Engineer: This site mixes acidic loops with an exposed tryptophan and patches of bare backbone, so a binder has to handle charge, hydrophobic surface and hydrogen bonding together. The target is a cyclic-phosphate processing receiver domain-containing protein from Mycobacteriales, possibly just one domain of it, and the binder is an antibody Fv.

Target: MKLFVDDERPAPPGWTLVKTAAAALAVMNGIRLSGTVLDTLSLDHDLGTSIATYEDETTRPIMMWMCEHDWWPHQLYVHTANPWGQDWLVGMARRYAPAGTLRGYGSNFWGTCTVDDIERHSA

Starting Fv: VH: DVQLVESGGGLVQPGGSRKLSCAASGFTFRRYYMHWVRQAPEMGLEWVAYIGYSQDDIYYGDTVKGRFTISRDNPKNTLFLQMTSLRSEDTAMYYCARMDIRKKREIFAMDYWGQGTSVTVSS VL: NIMLTQSPSSLAVSAGERVTMSCKSTQSVFFSNNQKDYLAWYQQKPGQSPKLLIYWASTRFSGVPDRFTGSGSGTDFTLTINSVQPEDLAVYYCHQSLSLATFGGGTKLEIK

Predicted starting complex, target first:
């Protein structure tokens, strides 16, 4: 499974899209308990407002969960336009994930167009 | 109707401690990154610290790292700065300020500031 | 750490004149992921708190008069006031938010 966590951007072809940290954790914990492996995970940082809690959410709880359980995908990517969010997620992965887990970061490595890029190009 | 009101300043001896507060109103406090910025007499602005939505998104300026602790109480709409091991060079006006980094709203700048509270470190 | 240097440190002009001031960073404040420069300008009038003027190098904040213009990219930025008014007496600060936060030393604008 290739899991794409983003509240706005479409997932790449062949990926599973989830829009919340809770949904991502439910999928990931199901994989962990079944003893199977998450092939690829790509994280945005900012996920907008949760309809369940009315709080603004990020993917930081997903990273914290992976650190807490010492459970990682084969491949981890960070795809955010937030420089502070990128530094935090990348820093955590570099510190705690097994060597080679973090494969790339930046909003454009899944293609040439993001929601922000689309908005700029369509002006 | 946006208000940020700092308090807790005053005269303190070198090596002493002081806890500053910033009371927020007129906006959804928990949805903003919060900053402390200080200004020594007749000097420029110096960024002191910020805190994001979570406890893991805290950063300090090099001059205060290890001596100051930023925190927030979201139910009480209050930001704090615990200062310890105070030095004469910590004498300044201390401002709190908010920053919106939410997708499609983000400015990554301090769009509203309090009026400040004065801290004087003198023997 | 990204350092910001502002110049001149002070200047004095007559009302109605055009003013430019510079902010230079030791490293680019451009974030390629979203193609934006994380640079802001603030105005601090005597006895007041700073107020946001410009963000993303050139975007005026709501309510800011159009005589204030931000320009530049990467490491070199300029704030321009096209026709200075008496109420523009202030110190102007640049600020980068790409990597933590830092302020320039300020440019003091006086009106003759």
């Amino acid at each position: 499974m290739k899991l794409f966590v983003d509240d706005e951007r479409p997932a790449p072809p062949g990926w599973t899209l989830v829009k919340t940290a809770a949904a991502a954790l439910a999928v990931m914990n199901g994989i962990r308990l079944s003893g199977t492996v998450l092939d690829t995970l790509s994280l945005d940082h900012d996920l907008g407002t949760s309809i369940a809690t009315y709080e603004d959410e990020t993917t930081r709880p997903i990273m914290m969960w992976m650190c807490e359980h010492d459970w990682w995908p084969h491949q981890l990517y960070v795809h955010t336009a937030n420089p502070w969010g990128q530094d935090w997620l990348v820093g955590m992965a570099r510190r705690y994930a097994p060597a080679g887990t973090l494969r790339g970061y930046g909003s454009n490595f899944w293609g040439t167009c993001t929601v922000d890029d689309i908005e700029r190009h369509s002006a | 109707d946006v208000q940020l009101v700092e308090s807790g300043g005053g005269l303190v001896q070198p090596g002493g401690s002081r806890k500053l507060s910033c009371a927020a109103s007129g906006f959804t406090f928990r949805r903003y990154y919060m900053h402390w910025v200080r200004q020594a007499p007749e000097m420029g602005l110096e960024w002191v610290a910020y805190i994001g939505y979570s406890q893991d998104d805290i950063y300090y300026g090099d001059t205060v790292k290890g001596r100051f602790t930023i925190s927030r109480d979201n139910p009480k709409n209050t930001l704090f700065l615990q200062m310890t091991s105070l030095r004469s060079e910590d004498t300044a006006m201390y401002y709190c300020a908010r920053m919106d980094i939410r997708k499609k709203r983000e400015i990554f700048a301090m769009d509203y500031w309090g009026q400040g509270t004065s801290v004087t470190v003198s023997s | 750490n990204i350092m910001l240097t502002q110049s001149p440190s002070s200047l004095a002009v007559s009302a109605g004149e055009r003013v430019t001031m510079s902010c230079k960073s030791t490293q680019s404040v451009f974030f390629s992921n979203n193609q934006k420069d994380y640079l802001a300008w603030y105005q601090q009038k005597p006895g007041q708190s700073p107020k946001l003027l410009i963000y993303w190098a050139s975007t005026r904040f709501s309510g800011v008069p159009d005589r204030f213009t931000g320009s530049g990219s990467g490491t070199d930025f300029t704030l321009t006031i096209n026709s200075v008014q008496p109420e523009d007496l202030a110190v102007y600060y640049c600020h980068q938010s790409l990597s933590l936060a830092t302020f320039g030393g300020g440019t003091k604008l006086e009106i003759k």

H: and L: mark the heavy and light chains, each numbered sequentially, and target residues have no prefix. What does the starting interface look like?

Analyst: All structures and outcomes here are model predictions, not measurements, and real binding may differ. H:Y33, H:H35, H:Y50, H:M99 and H:F108 gather around W84, on a target helix. CDR-L1 covers T80 to Q86, CDR-H3 reaches the acidic residues around D7, and H:D57 pairs with R60. We compare each mutant with the parent, the best design so far.

Engineer: Is the mutant with H:Y33->N, L:F31->R and L:N34->I worth pursuing?

Analyst: No, it is predicted to bind far worse. In the parent, H:Y33 packs against W84, L:F31 covers A81, N82, P83 and Q86, and L:N34 touches A81. The mutant has no reliable pose. Losing aromatic rings around P83 and W84 is a plausible cause, but the changes can't be separated.

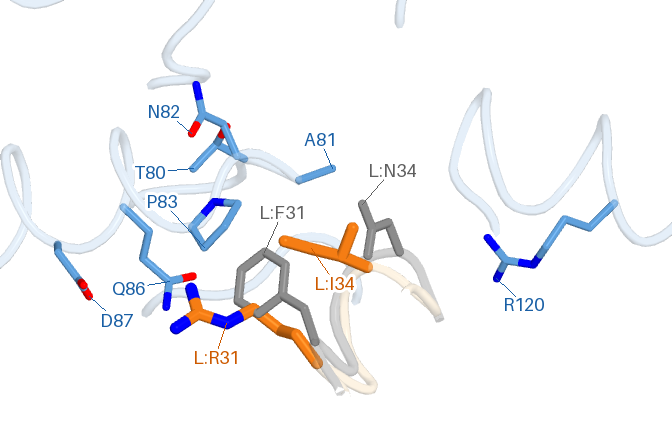
L:F31->R and L:N34->I near A81, P83 and Q86, overlaid on the parent's pose, with old side chains gray, new ones orange and target residues blue. Here and below, any dashes link polar atoms that lie close in one sampled model; the text counts only contacts that most of the models share.

Engineer: Is the mutant with H:R31->S, H:I101->V and L:N33->F worse than the parent?

Analyst: No, it is predicted to be better, and becomes the parent. In CDR-L1, L:N33 hydrogen-bonds to T80, Q86 and S107, whereas L:F33 lies against R9, H79, T80, A81 and G106. H:S31 replaces a salt bridge to D56 with a hydrogen bond, and H:V101 remains peripheral. Elsewhere, H:Y33 gains a bond to N82, and H:Y53 meets T58. Burying the new ring may outweigh the lost polar contacts, though no change is isolated.

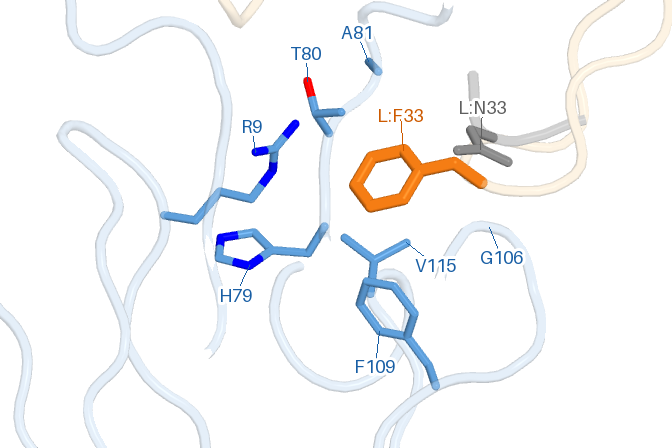
L:N33->F with R9, H79, T80, A81 and G106.

Engineer: Does H:K104->N compromise predicted binding?

Analyst: No, it roughly matches the parent, which we keep. This CDR-H3 lysine only grazes E8, and asparagine hydrogen-bonds to it. The new bond may merely offset the lost charge attraction.

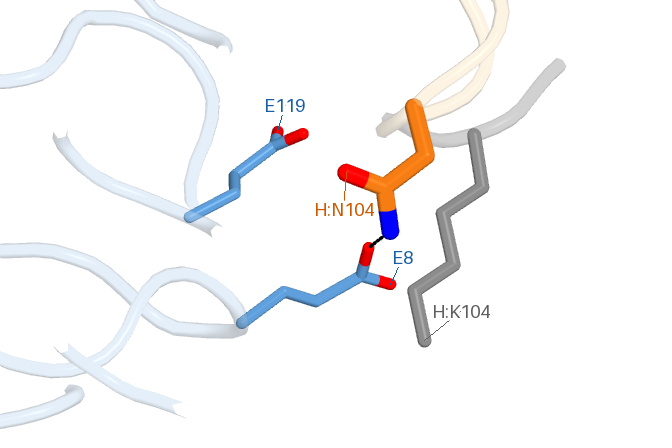
H:K104->N with E8 and E119.

Engineer: What is your best estimate for H:S31->H, H:S54->Q and H:F108->S?

Analyst: They weaken binding greatly, by this estimate. The parent's H:S31 bonds to D56, H:S54 has no stable contact, and H:F108 rests on N82 and P83. No convincing pose emerges for the mutant. Serine could leave a hollow where the CDR-H3 ring sits, or the larger replacements could crowd their surroundings.

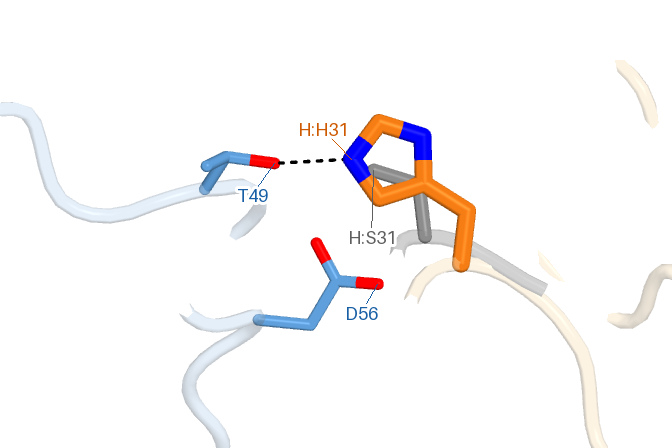
H:S31->H with T49 and D56.

Engineer: How would you classify predicted binding with H:Y53->N, H:D56->E and L:F33->H?

Analyst: Sharply decreased. In CDR-H2, H:Y53 lies across D46, D56 and T58, while asparagine touches E57 instead. H:E56 preserves the backbone bond to R60. L:H33 keeps G106 and bonds to Y105 and N108, but leaves the rest of the phenylalanine's patch. H:R30 and framework H:N74 also lose bonds to Y54 and E55. The new polar contacts apparently can't replace the lost packing.

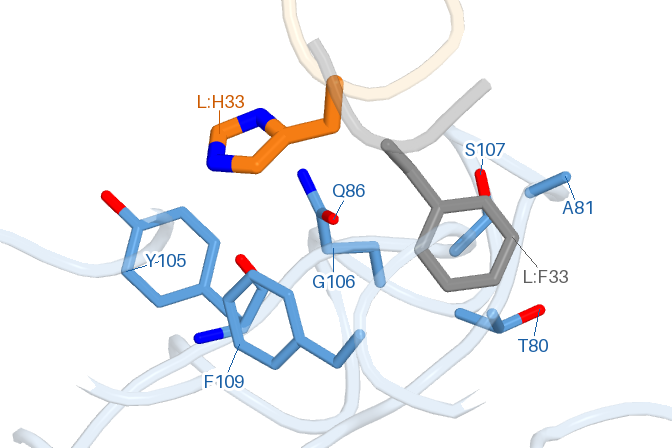
L:F33->H with T80, A81, Y105 and G106.

Engineer: Does the mutant with H:R30->L, H:Y50->E and H:V101->T retain, exceed or fall short of the parent's predicted binding?

Analyst: It falls far short. In the parent, H:R30 bonds to the Y54 backbone, H:Y50 packs against W84, and H:V101 brushes D46. The mutant can't be placed with confidence. I suspect the glutamate, since a charge is a poor substitute for a ring beside tryptophan.

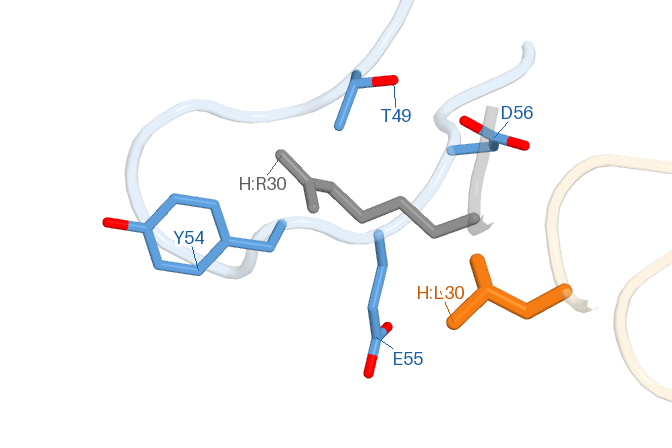
H:R30->L with Y54, E55 and D56.

Engineer: Is it worth pursuing H:K103->L, L:Y38->A, L:S97->T and L:S99->G?

Analyst: No, predicted binding is far worse, with no dependable pose. The parent's H:K103 forms salt bridges with D6, D7 and D44. L:Y38 bonds to the A81 backbone and packs against P83, L:S97 bonds through its backbone to W84, and L:S99 skims that residue. Leucine offers the acids no polar partner and alanine removes a ring, so either could contribute.

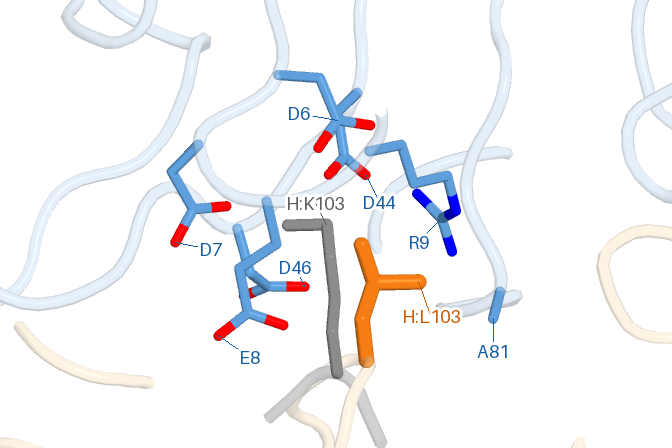
H:K103->L overlaid on the parent's pose, with D6, D7 and D44.

Engineer: Is H:K103->H alone worse than the parent?

Analyst: No, it is predicted to bind better, and we carry it forward. Lysine reaches D6, D7, D44 and the D46 backbone, but sits near the positive R9. Histidine gives up those salt bridges, instead packing against E8 and hydrogen-bonding to it. A shorter, mostly neutral side chain may avoid repulsion from R9 and the cost of stripping water from a charge.

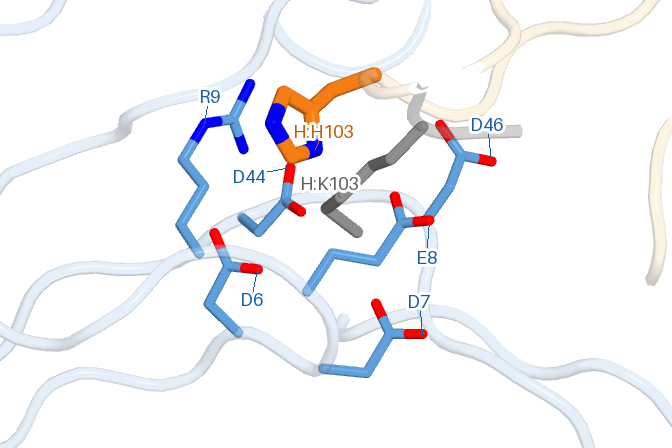
H:K103->H with D6, D7, E8, R9 and D44.

Engineer: Do H:D100->Q, H:K104->R, H:E106->Q and L:L39->F compromise predicted binding?

Analyst: No, they improve it, giving a new parent. H:R104 packs against E8 and bonds to its backbone, where lysine hardly touches. H:Q106 turns a glancing contact with A81 into a hydrogen bond to its backbone. H:100 and L:39 have no stable target contact before or after. H:Y53 gains a bond to D46, while H:H103 loses its backbone bond to E8. Removing negative charge from CDR-H3 may suit this acidic surface, but the credit belongs to the set.

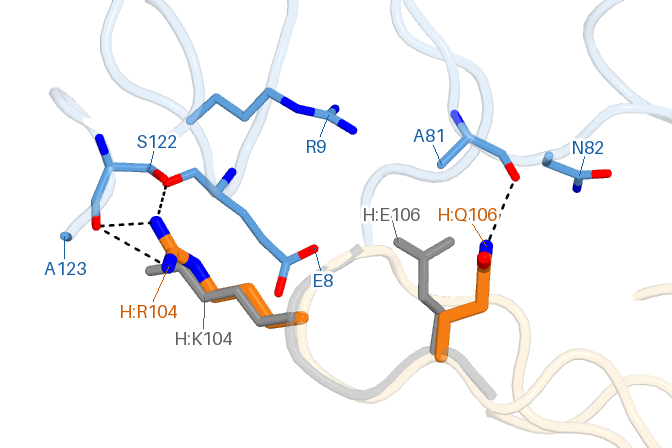
H:K104->R and H:E106->Q with E8, R9, A81 and N82.

Engineer: Would you estimate that H:R30->L, L:F33->L and L:L100->Q strengthen, weaken or preserve binding?

Analyst: They weaken it, by this estimate. H:R30, now paired with D56, gives way to a leucine against T49, Y54 and E57. L:L33 keeps much of the ring's patch but misses R9 and V115. L:100 stays marginal to W84. H:S31 and H:Y33 also lose bonds to D56 and D46, and new CDR-H3 backbone bonds to E8 apparently don't compensate.

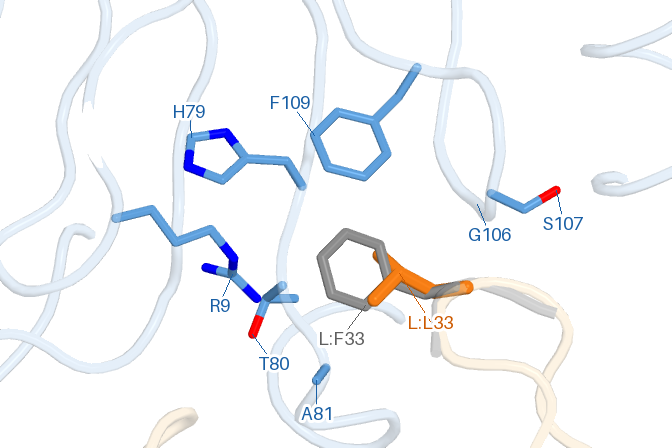
L:F33->L with R9, H79, A81 and F109.

Engineer: Is predicted binding increased, decreased or unchanged with H:Y33->F, L:F31->I and L:F33->H?

Analyst: Greatly decreased, and the pose is uncertain. Phenylalanine lacks the hydroxyl that lets H:Y33 bond to D46 and N82. Isoleucine removes the flat face over P83, and histidine makes the ring beside H79 and F109 more polar. Even conservative-looking changes may add up.

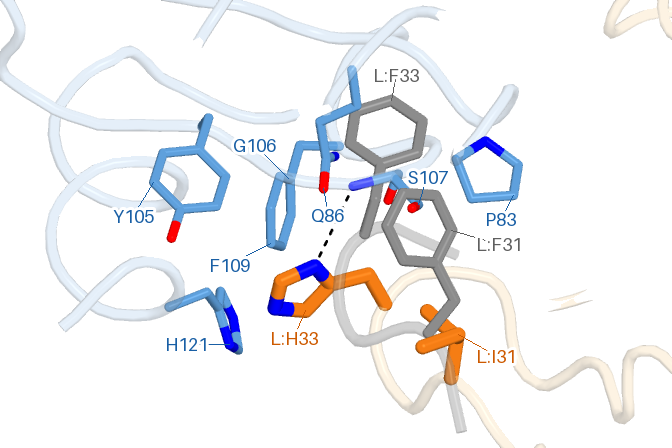
L:F33->H and L:F31->I with P83, Q86, G106 and F109.

Engineer: Do H:S31->R, H:Y53->R, H:Q106->E and L:F33->N retain the parent's predicted binding?

Analyst: They fall far short of it. H:R31 bonds to the G48 backbone instead of D56. H:R53 forms salt bridges with D46 and E57, but abandons the tyrosine's packing on D56 and T58. H:E106 loses the bond to A81, and L:N33 trades broad packing for bonds to T80, Q86 and S107. H:R30 shifts from D56 to E57. Extra salt bridges seem insufficient to replace the earlier fit.

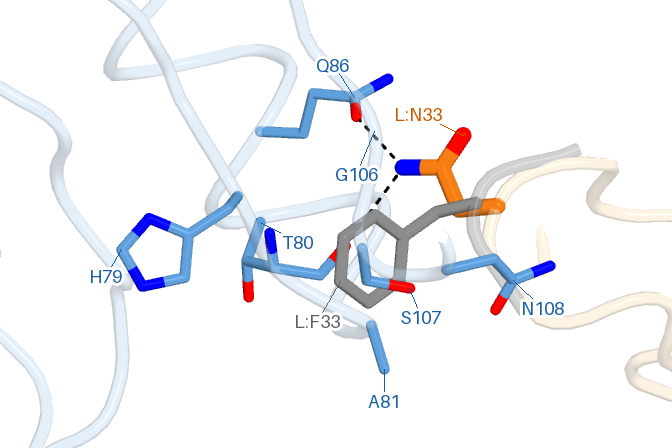
L:F33->N with T80, Q86, G106 and S107.

Engineer: Is H:R102->N worth pursuing?

Analyst: No, it is expected to bind far worse. This CDR-H3 arginine forms salt bridges with D7 and E8, whereas asparagine scarcely reaches E8. H:R104 picks up a bridge to E8, and H:Y53 loses its bond to D46. As the only change, this is good evidence that the arginine matters, probably for both reach and charge.

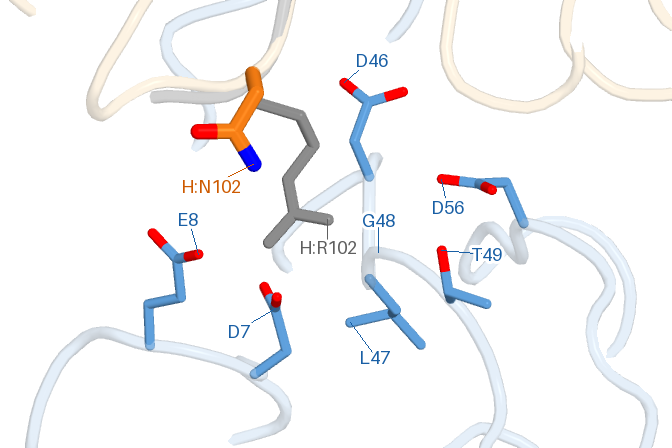
H:R102->N with D7, E8 and D46.

Engineer: Is the mutant with H:D56->W, H:D57->R, H:Y59->F and L:S97->D worse than the parent?

Analyst: Yes, far worse by prediction, with no trustworthy pose. In the parent, H:D56 bonds through its backbone to R60, H:D57 forms a salt bridge with it, H:Y59 grazes W88, and L:S97 bonds to W84. Arginine facing R60 and aspartate beside W84 both look unfavorable, though neither is isolated.

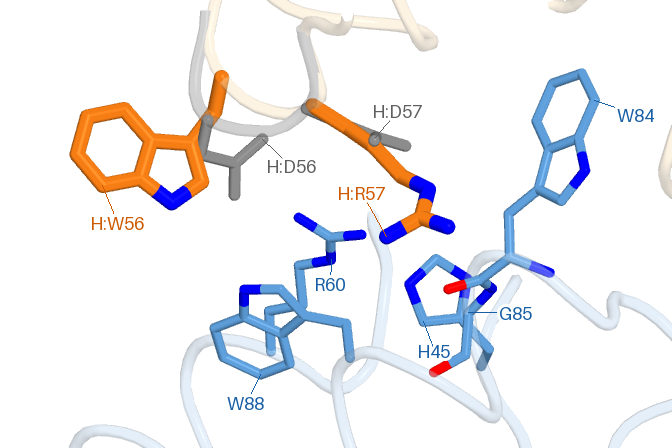
H:D57->R and H:D56->W overlaid on the parent's pose, with R60, W84 and W88.

Engineer: Do H:R30->W, H:Y53->L, L:N34->D and L:L100->F compromise predicted binding?

Analyst: Yes, severely. H:W30 lies against T49 and I51, giving up the bridge to D56. H:L53 touches D46 but loses the bond to it, along with the packing on D56 and T58. L:D34 remains peripheral to A81, and L:F100 gains packing on W84. Bonds to D56 and E55 from H:S31 and H:N74 also vanish. This acidic edge appears to need polar partners more than added hydrophobic surface.

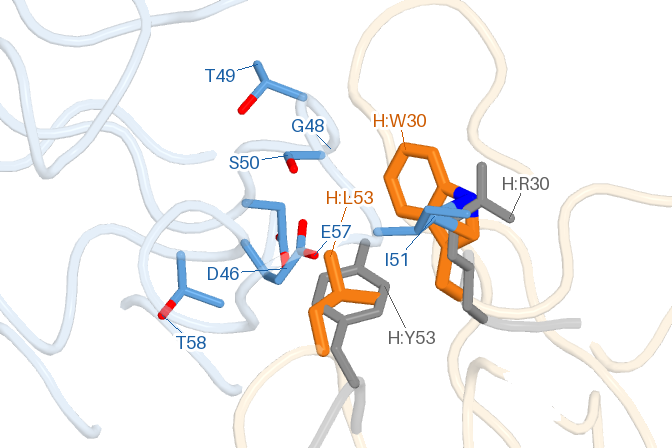
H:R30->W and H:Y53->L with D46, T49, I51 and T58.

Engineer: What do you estimate for H:R102->F, L:F33->L and L:S99->K?

Analyst: They weaken binding greatly, by this estimate. H:F102 packs against D7, D46, L47 and G48 without the arginine's salt bridges. L:L33 loses R9, F109 and V115. L:K99 replaces a faint contact with W84 by a bridge to D87, while H:Y33 and H:N74 lose bonds to D46 and E55. The result fits a need for charge at H:102, although the other changes may contribute.

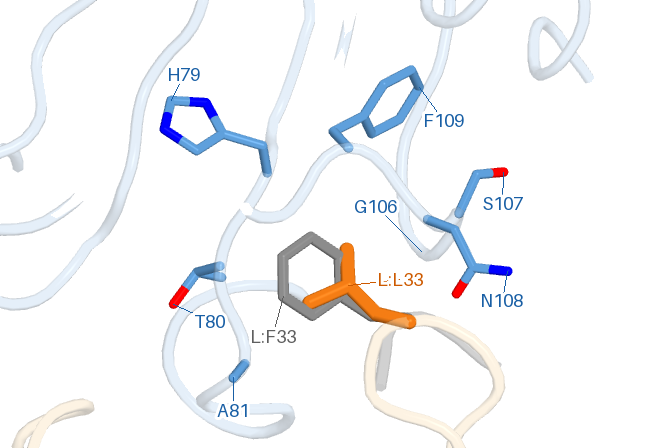
L:F33->L with H79, T80, A81 and G106.

Engineer: How would you classify H:Q106->F, L:Y38->W, L:S99->F and L:L100->Q?

Analyst: Predicted binding is sharply decreased, and no pose is convincing. In the parent, H:Q106 and L:Y38 both bond to the A81 backbone, while L:S99 and L:L100 sit at the fringe of W84. Larger rings may break those bonds or crowd the site, but there are no mutant contacts to tell us which.

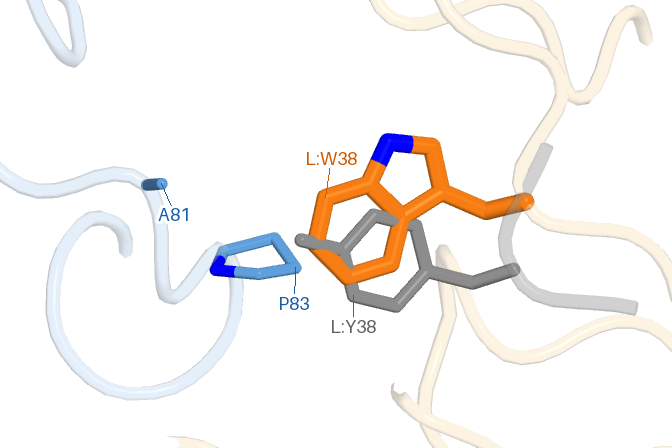
L:Y38->W with A81 and P83.

Engineer: Which design is best overall?

Analyst: The one carrying H:R31->S, H:D100->Q, H:I101->V, H:K103->H, H:K104->R, H:E106->Q, L:N33->F and L:L39->F. It is predicted to bind far better than the start, with a confidently modelled interface.

Final Fv: VH: DVQLVESGGGLVQPGGSRKLSCAASGFTFRSYYMHWVRQAPEMGLEWVAYIGYSQDDIYYGDTVKGRFTISRDNPKNTLFLQMTSLRSEDTAMYYCARMQVRHRRQIFAMDYWGQGTSVTVSS VL: NIMLTQSPSSLAVSAGERVTMSCKSTQSVFFSFNQKDYFAWYQQKPGQSPKLLIYWASTRFSGVPDRFTGSGSGTDFTLTINSVQPEDLAVYYCHQSLSLATFGGGTKLEIK

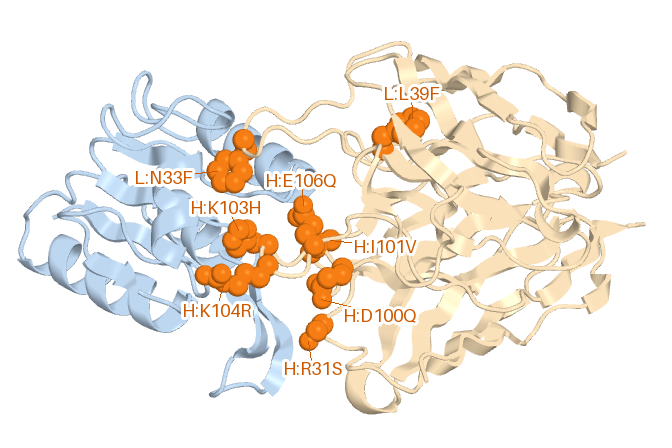
The final complex, with the target pale blue, the binder pale orange and side chains that differ from the start as orange spheres.

Engineer: What does this target want from a binder?

Analyst: The predictions favor an aromatic core with well-placed polar groups around it. H:Y33, H:Y50, H:F108, L:F31 and L:Y38 enclose P83 and W84, while L:F33 covers the patch around H79 and F109. H:Y33 and H:Y53 offer hydroxyls to D46, and H:Q106 and L:Y38 bond to the A81 backbone. H:R30 and H:S31 meet D56, and an acidic H:D57 faces R60.

The clearest evidence, from single changes, is at the D7 to R9 loop. It favors arginine at H:102 and histidine over lysine at H:103, which in the final model packs against E8 and R9 and bonds to E119. H:104 tolerates a neutral polar residue. The other preferences rest on contacts and combined changes, so they are less certain.

The predictions argue against shrinking the core's rings, removing the charge at H:102, or putting hydrophobic residues in place of the acids' polar partners. An extra salt bridge alone is no assurance of better predicted binding.